Target, a phage tail assembly protein from Actinomycetes (possibly one domain of it): MAENIEVEPLGEHDYLVRARYPEGVAESRFRAGPNLLEQLGASPADEQRLVEHSASYLLAHQPVIDLPPMVDLEDLAAVYDGYLAEMRKAMTGP

Starting antibody Fv, numbered sequentially along each chain: VH: EVTLKESGPALVKPTQTLTLTCTFSGFSLSDFMTIVGWIRQPPGKALEWLANINDNDKKNYNPSLKNRLTISKDTSKNQVVLTMTNMDPVDTATYYCARGWLVLISVWGQGTMVTVSS VL: DIQMTQSPSSLSASVGDRVTITCLASEDISKKLAWYQQKPGKAPKLLIYAAEFLDSGVPSRFSGSGSGTDYTLTISSLQPEDFATYYCQQYGSYPRTFGGGTKVEIK

A model of the two together, with the target as the first chain:
């Protein structure tokens, strides 16, 4: 069902995330910051992959319809230690 | 539909402790990324942020109010409680609770006026 | 603490006028700025978040812009229902802080 997540770069650190579900498509803007990449030991080339993993993380915790119009990933990291742990695992593992 | 309503005493004497309850519907504090906060506004003056609490029980307080504030939640009752000790006439204000996500407050209750006087 | 300096503190304008309100943050807040509208006797209502995005149902005559420390709310064509006090609020750090407010009066 919601395994169809598409990520489109919008420039700077912004990405459009589209999540498909049976009744339609939900869109949300994700903002990734360079400080988050540094915290994770990731390069700028990994930024879109970080957004993809972050979208999967959020959709594992809430329905697609409840996604806010914009998600700032540095805010998510500052508030939720579990998110950072999961992204560190995802970005350094296979 | 999200609604929040503040309840508590309209009049408090100096040095007493104020307890305010925010009762809400349309969301749960166990919902991911949910945050509830308190803001006050003295009559005719600007808004002042007091405290917030999130779904993960993380709490933040305005340091200018030192150790006077305590925020807690009761998820089963859809309530958030603010306690403020040692009330003074300068604390006379309308007190609002408000709901947001992550770091942003978006939906406000109607507010409750608290007067501090002898 | 991040200080938010909002200007002007009040203004009077006619229906149809363009109105501009500014907020200056004492340090970079990376567009983590909200604008609220408050009418007398009512709770604030969110207009704009992340400096530039309109909340659901907010008329398109409202717009926000800015980056770093300098932020602006614009009402492109003032309507009678827009007289209110407007507040900016930063959410880039704790404590959350508000500007002093701008009272918009319609002549």
């Amino acid at each position: 069902m919601a395994e169809n997540i598409e990520v489109e770069p919008l420039g700077e650190h912004d990405y459009l995330v589209r999540a498909r579900y049976p009744e339609g498509v939900a869109e949300s803007r994700f903002r990734a910051g360079p400080n988050l990449l540094e915290q994770l030991g990731a390069s700028p080339a990994d930024e879109q992959r970080l957004v993809e993993h972050s979208a999967s993380y959020l959709l594992a915790h809430q329905p697609v319809i409840d996604l806010p119009p914009m998600v700032d990933l540095e805010d998510l990291a500052a508030v939720y230690d579990g998110y950072l742990a999961e992204m560190r695992k995802a970005m350094t593992g296979p | 539909e999200v609604t929040l309503k503040e309840s508590g005493p309209a009049l408090v004497k100096p040095t007493q402790t104020l307890t305010l309850t925010c009762t809400f519907s349309g969301f749960s504090l166990s919902d991911f990324m949910t945050i509830v906060g308190w803001i006050r506004q003295p009559p005719g003056k600007a808004l002042e942020w007091l405290a917030n609490i999130n779904d993960n029980d993380k709490k933040n307080y305005n340091p200018s109010l030192k150790n006077r504030l305590t925020i807690s939640k009761d998820t089963s009752k859809n309530q958030v409680v603010l306690t403020m000790t040692n009330m003074d006439p300068v604390d006379t204000a309308t007190y609002y609770c408000a709901r947001g996500w992550l770091v942003l407050i978006s939906v406000w209750g109607q507010g409750t006026m608290v007067t501090v006087s002898s | 603490d991040i200080q938010m300096t909002q200007s002007p503190s009040s203004l009077s304008a006619s229906v149809g006028d363009r109105v501009t309100i500014t907020c200056l943050a004492s340090e970079d807040i990376s567009k983590k700025l909200a604008w609220y509208q408050q009418k007398p006797g009512k709770a604030p209502k969110l207009l704009i978040y992340a400096a530039e995005f309109l909340d659901s149902g907010v008329p398109s005559r409202f717009s926000g812009s800015g980056s770093g420390t300098d932020y602006t709310l614009t009402i492109s064509s003032l309507q009678p229902e827009d007289f209110a006090t407007y507040y900016c609020q930063q959410y880039g750090s704790y404590p959350r802080t508000f500007g002093g407010g701008t009272k918009v009066e319609i002549k």

All structures and binding changes described here are computed predictions, not laboratory measurements.

## Trial 1

Heavy-chain M33I and L102F, with light-chain K31R, are predicted to be very harmful. In the starting design, heavy-chain M33 rests on target L58, P68 and L76, while heavy-chain L102 fits against target D75, L76, V79 and Y80. Both replacements stay hydrophobic but change shape, which may spoil a close fit. The light-chain substitution keeps a positive charge beside target R31. The variant cannot be placed reliably on the target, so its own contacts are unknown.

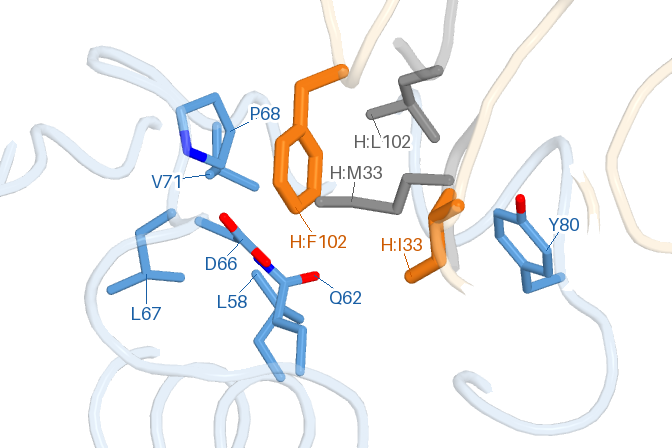
Heavy-chain L102F and M33I laid onto the earlier pose near target L58, P68 and Y80, with old side chains gray, new ones orange and target residues blue. These views use one predicted model apiece and draw its polar contacts as dashes; some don't hold up in repeat predictions, and the text doesn't count them.

## Trial 2

With heavy-chain F32L and M33L and light-chain A50F, predicted binding is greatly reduced. Heavy-chain F32 spans target Y57, L58, H61, L76 and Y80, a ring-rich patch that leucine may cover less well. Light-chain A50 only grazes target M70, and there may be no room for a phenyl ring. No dependable complex emerges to test either idea.

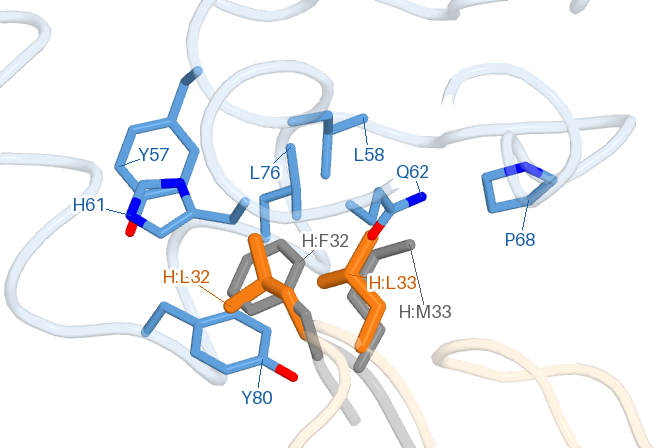
Heavy-chain F32L and M33L with target Y57, L58, H61, P68 and Y80.

## Trial 3

Combining heavy-chain D55Y and V103K with light-chain K31W is predicted to be strongly harmful. Heavy-chain D55 originally hydrogen-bonds to target Y80, and heavy-chain V103 lies against target D75. The substitutions offer that aspartate a lysine and remove a like charge near target R31, but any electrostatic gain is apparently outweighed, perhaps by added bulk or loss of the hydrogen bond. The new binding geometry is uncertain.

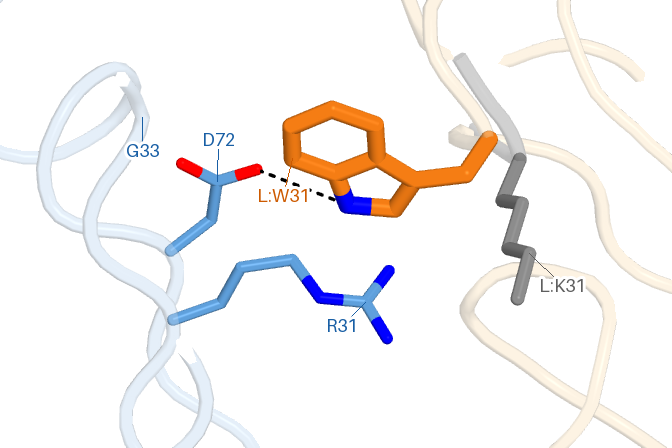
Light-chain K31W with target R31, G33 and D72.

## Trial 4

Heavy-chain L102R and V103W plus light-chain K32H sharply reduce predicted binding. Light-chain K32 forms salt bridges with target D72 and D75, which a shorter, mostly neutral histidine is unlikely to maintain. Arginine at heavy-chain 102 would also bring charge into a largely hydrophobic site. Both explanations rest on the old contacts, as the variant has no trustworthy placement.

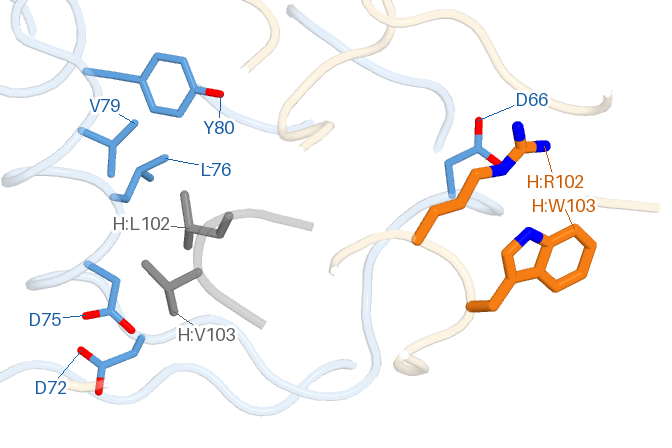
Heavy-chain L102R and V103W overlaid on the earlier pose, with target D75, L76, V79 and Y80.

## Trial 5

Heavy-chain F32L and M33H with light-chain K32W are predicted to do considerable harm. The new contacts are unresolved, but tryptophan cannot reproduce the lysine's salt bridges to target D72 and D75. The heavy chain also loses a phenyl ring and gains a polar side chain near target L58 and L76, so both chains may contribute.

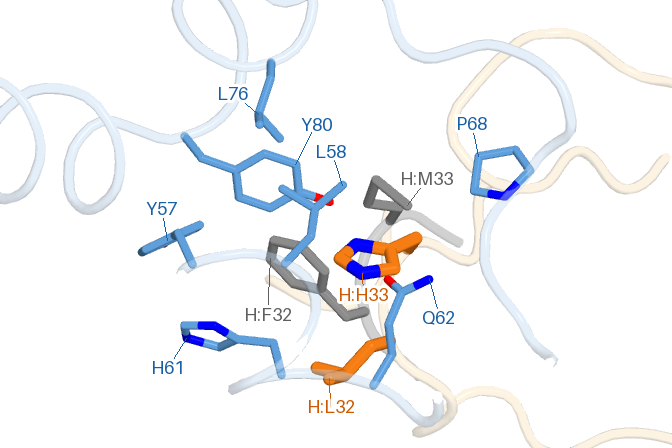
Heavy-chain M33H and F32L overlaid on the earlier pose, with target L58, H61, L76 and Y80.

## Trial 6

After heavy-chain F32P, N54D and L102I, predicted binding is much reduced, with no clear bound orientation. Proline removes the ring facing target Y57 and H61 and constrains the loop backbone. Aspartate adds charge at the edge of target V79 and Y80, and isoleucine presents a different shape to those residues. Any of the three could be responsible.

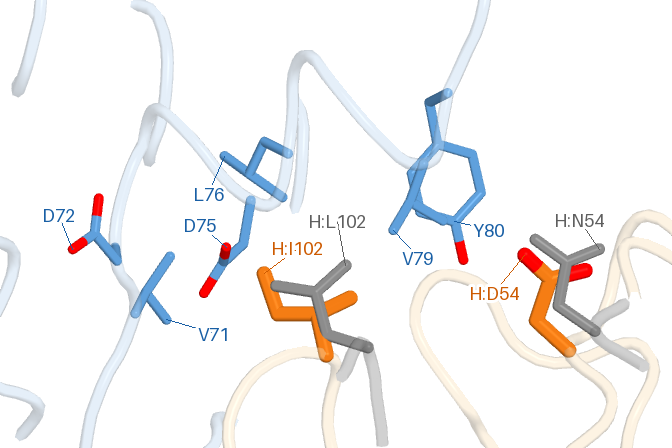
Heavy-chain L102I and N54D with target D75, L76, V79 and Y80.

## Trial 7

Heavy-chain S30T and D55F, together with light-chain F53V, are predicted to be very harmful. Heavy-chain S30 has no consistent target contact, but phenylalanine cannot supply the hydrogen bond from heavy-chain D55 to target Y80. Light-chain F53 lies on target R29 and M70, where valine offers less surface. Without a reliable structure, the cause stays open.

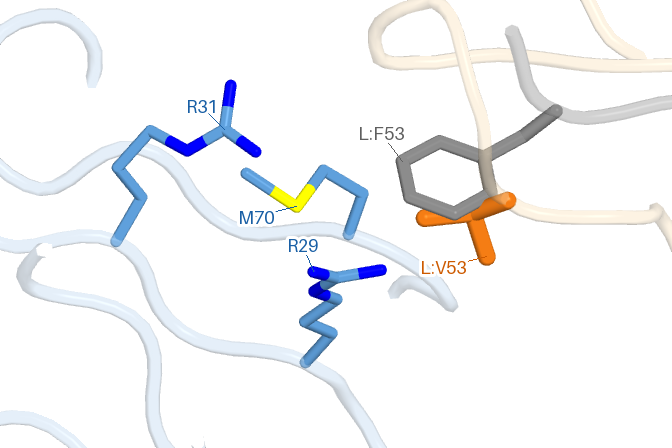
Light-chain F53V with target R29, R31 and M70.

## Trial 8

With heavy-chain W101Y and light-chain F53V and D55E, predicted binding is improved, and all three are carried forward in the best design so far. Heavy-chain W101 lay against target P68 and P69. The tyrosine keeps P68 and adds packing and a hydrogen bond to target Q62, whose amide suits a polar partner.

Light-chain V53 only brushes target R29, which now forms a salt bridge with light-chain E52. Light-chain 55 makes no lasting contact before or after. The new polar interactions may outweigh the lost packing, which includes heavy-chain F32 on target L76 and heavy-chain M33 on target P68.

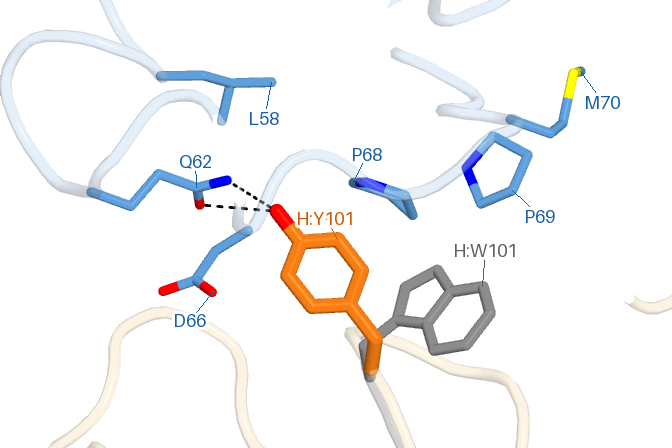
Heavy-chain W101Y with target Q62, P68 and P69.

## Trial 9

Heavy-chain F32H, N54L and L102V are predicted to be highly harmful relative to the new best design so far. In that design, heavy-chain F32 contacts target Y57 and H61, and heavy-chain L102 still meets target D75, L76, V79 and Y80. A more polar ring and a shorter aliphatic side chain could weaken both patches, although the variant's placement is too uncertain to show this.

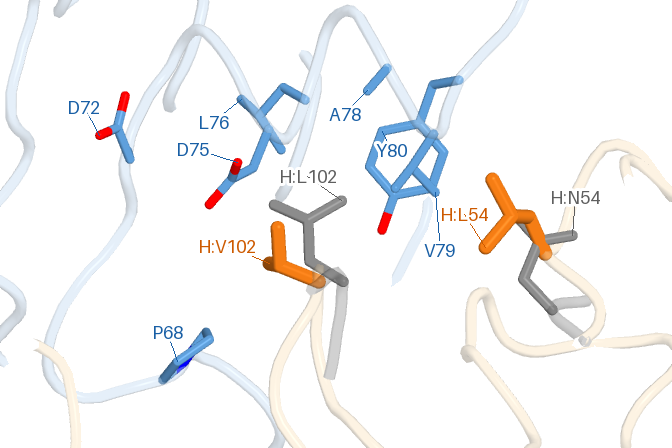
Heavy-chain L102V and N54L with target D75, L76, V79 and Y80.

## Trial 10

Heavy-chain F32S with light-chain K32H and A50F leaves predicted binding greatly reduced. Serine gives up the aromatic surface facing target Y57 and H61, histidine probably forfeits the salt bridges to target D72 and D75, and phenylalanine may crowd target M70. No well-defined complex is available to confirm these effects.

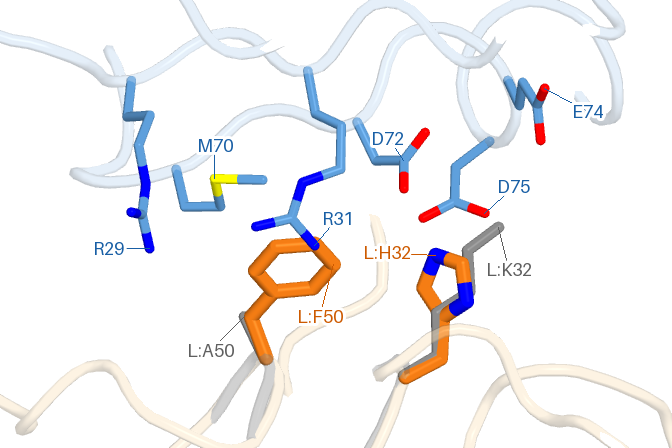
Light-chain K32H and A50F overlaid on the earlier pose, with target M70, D72 and D75.

## Trial 11

Heavy-chain M33G and Y101W with light-chain V53F are predicted to be very helpful, and this variant becomes the best design so far. Two of the substitutions restore starting residues. Glycine gives up methionine's packing on target L58, L76 and Y80 but keeps the backbone hydrogen bond to Y80. Heavy-chain W101 loses the tyrosine's bond to target Q62 and settles against target L58, P68 and V71. It contacted P68 and P69 at the start, so removing the methionine may give the indole room for a better hydrophobic fit.

Light-chain F53 again covers target R29 and M70, while light-chain E52 loses its salt bridge to R29. Elsewhere, heavy-chain F32 regains target L76, heavy-chain N56 hydrogen-bonds to the backbone of target V79, and light-chain K32 adds a salt bridge to target E74.

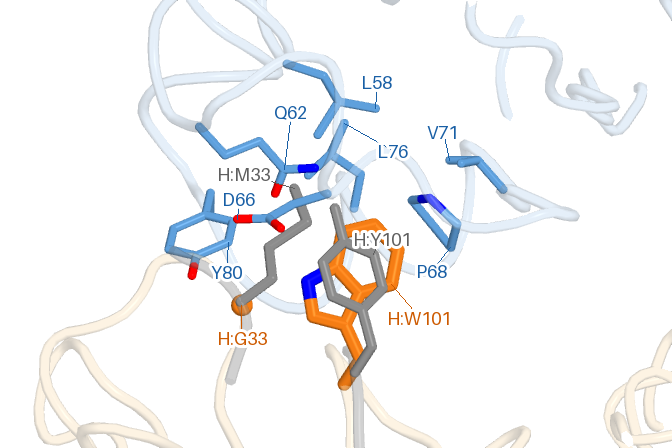
Heavy-chain Y101W and M33G with target L58, P68, V71, L76 and Y80.

## Trial 12

Heavy-chain N54W with light-chain E52D and F53W is predicted to be harmful. Neither tryptophan finds new partners: heavy-chain 54 stays on target V79, and light-chain 53 on target R29 and M70. Light-chain E52 forms a salt bridge with target R31 in the best design so far, whereas the aspartate makes no stable contact. Its shorter reach plausibly contributes to the decline.

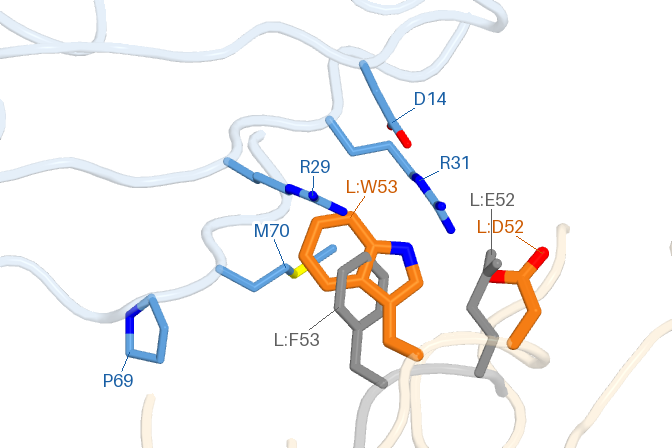
Light-chain F53W and E52D with target R29, R31 and M70.

## Trial 13

With heavy-chain D55F and N56D and light-chain F53V, predicted binding is sharply reduced. Heavy-chain F55 still touches target Y80 but cannot hydrogen-bond to it, and heavy-chain D56 loses the asparagine's bond to the backbone of target V79. Heavy-chain K58 also releases the backbone of target A78, suggesting that this loop's hydrogen bonds work together. Packing thins too, as light-chain V53 keeps only target M70 and heavy-chain F32 leaves target Y57.

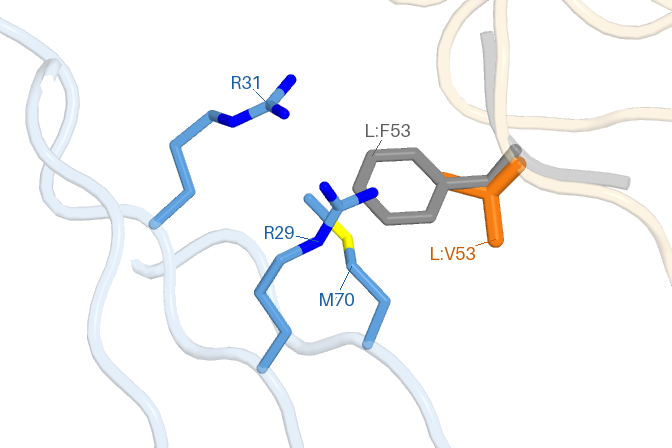
Light-chain F53V beside target R29, R31 and M70.

## Trial 14

Heavy-chain D55F with light-chain K32R and F53V is predicted to be strongly harmful. Light-chain K32 pairs with target D72, E74 and D75, and arginine keeps the charge but changes its geometry. Because the other two substitutions also occur in trial 13, and this variant has no dependable pose, the result says little about arginine alone.

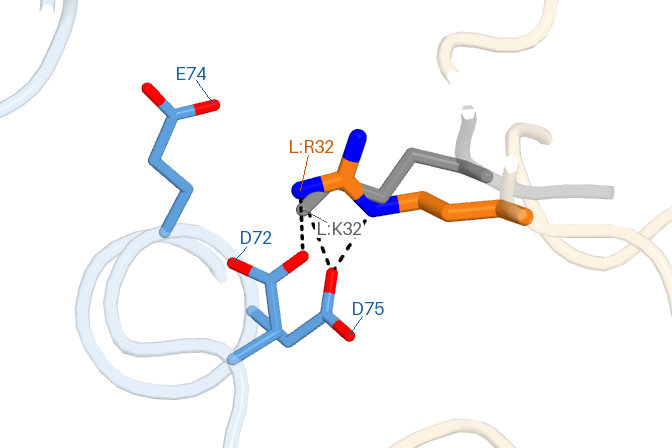
Light-chain K32R with target D72, E74 and D75.

## Trial 15

Heavy-chain F32T and W101Y plus light-chain F53Y greatly reduce predicted binding. Threonine retains target H61 and Y80 but loses Y57, L58 and L76. Heavy-chain Y101 trades target L58 and V71 for a hydrogen bond to Q62, and light-chain Y53 adds one to target R31. These bonds apparently cannot offset the reduced packing and the loss of polar contacts elsewhere, from heavy-chain N56 to target V79 and from light-chain K32 and E52 to target E74 and R31.

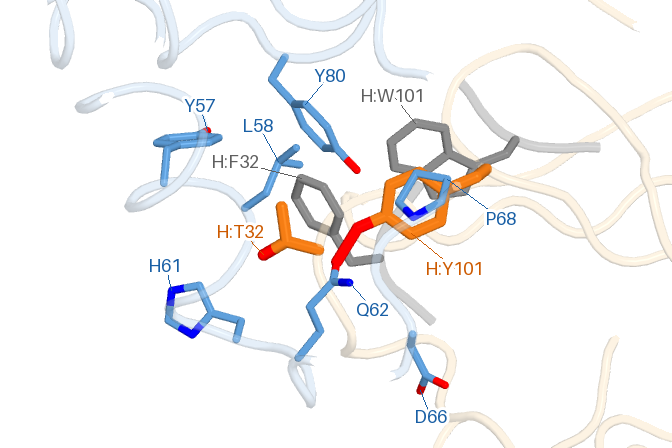
Heavy-chain F32T and W101Y with target Y57, L58, H61, Q62 and P68.

## Trial 16

Heavy-chain F32P with light-chain K32R and F53V is predicted to be very harmful. Two aromatic rings disappear together, one from the patch around target Y57 and H61 and one from target R29 and M70. The charge facing the target's acidic cluster is also reshaped. Lost packing is a reasonable explanation, though the new arrangement is undetermined.

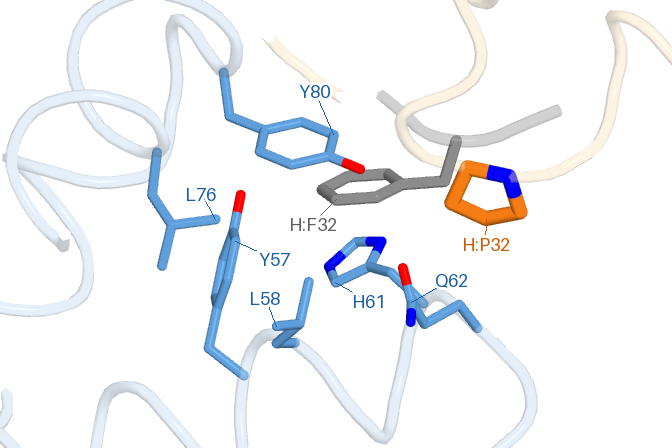
Heavy-chain F32P with target Y57, L58, H61, L76 and Y80.

## Trial 17

Following heavy-chain F32I and light-chain S30M and Y49W, predicted binding is much reduced. Light-chain S30 has no regular partner, while light-chain Y49, a framework residue, rests on target M70. Tryptophan may fit poorly there, and isoleucine lacks the flat face that heavy-chain F32 presents to its patch. The variant's own contacts cannot be established.

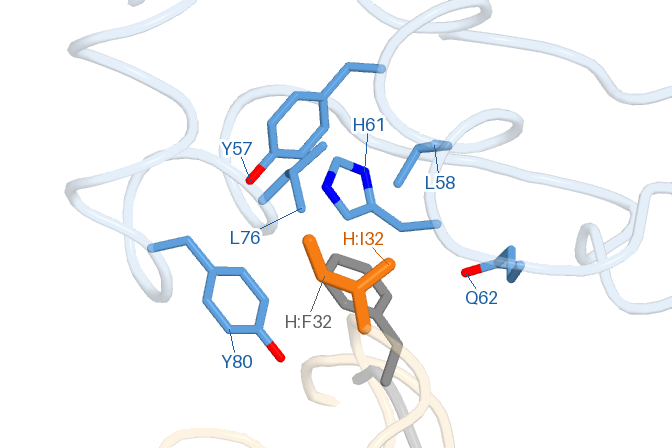
Heavy-chain F32I with target Y57, L58, H61, L76 and Y80.

## Trial 18

Heavy-chain F32V and D55E with light-chain F53Y are predicted to be highly harmful. Valine, like the similarly shaped threonine, reaches only target H61 and Y80, suggesting that size and shape matter here. Heavy-chain E55 preserves the hydrogen bond to target Y80, but neighbouring N56 loses target V79 and Y80. Light-chain Y53 keeps target R29 and loses M70. Light-chain K31 is no longer close to target R31, but any relief from repulsion appears insufficient.

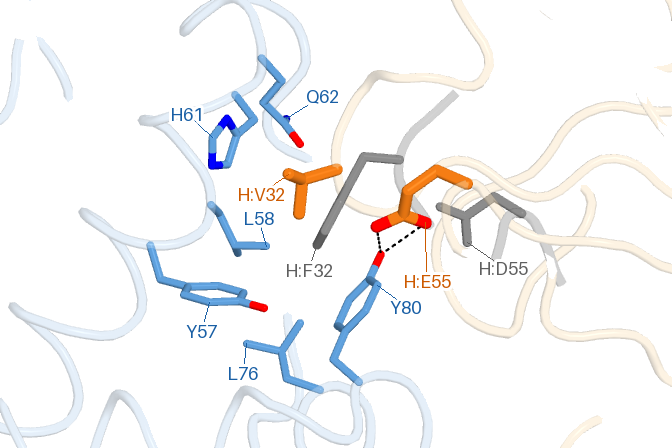
Heavy-chain F32V and D55E with target Y57, L58, H61, L76 and Y80.

## What the predictions favor

The overall best design comes from trial 11. It differs from the start by heavy-chain M33G and light-chain D55E, and its predicted binding is greatly improved, with a confidently modelled interface. The glycine is the likelier contributor because it touches the target, but neither substitution is tested alone.

Final sequence: VH: EVTLKESGPALVKPTQTLTLTCTFSGFSLSDFGTIVGWIRQPPGKALEWLANINDNDKKNYNPSLKNRLTISKDTSKNQVVLTMTNMDPVDTATYYCARGWLVLISVWGQGTMVTVSS VL: DIQMTQSPSSLSASVGDRVTITCLASEDISKKLAWYQQKPGKAPKLLIYAAEFLESGVPSRFSGSGSGTDYTLTISSLQPEDFATYYCQQYGSYPRTFGGGTKVEIK

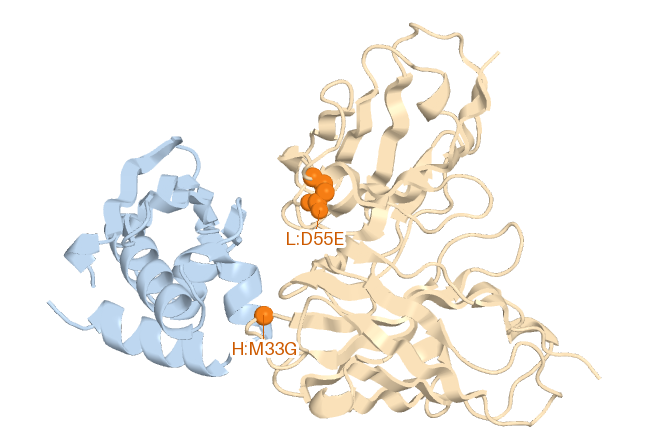
The final complex, with the target pale blue, the binder pale orange and side chains that differ from the start as orange spheres.

The predictions favor a closely fitted hydrophobic centre on the heavy chain: F32 against target Y57, L58, H61, L76 and Y80, W101 against target L58, P68 and V71, and L102 along target D75, L76, V79 and Y80. Glycine at heavy-chain 33 appears to leave room for this packing while its backbone bonds to target Y80. Alongside, polar heavy-chain D55, N56 and K58 hydrogen-bond to target Y80 and the backbones of V79 and A78.

On the light chain, they favor positive K32 facing target D72, E74 and D75, negative E52 long enough to reach target R31, and Y49, A50 and aromatic F53 around target M70.

They disfavor combinations that replace heavy-chain F32, D55 or L102 or light-chain K32, even conservatively, or that add bulk without reaching new partners. Because every trial changes several residues, these preferences for single positions remain inferences.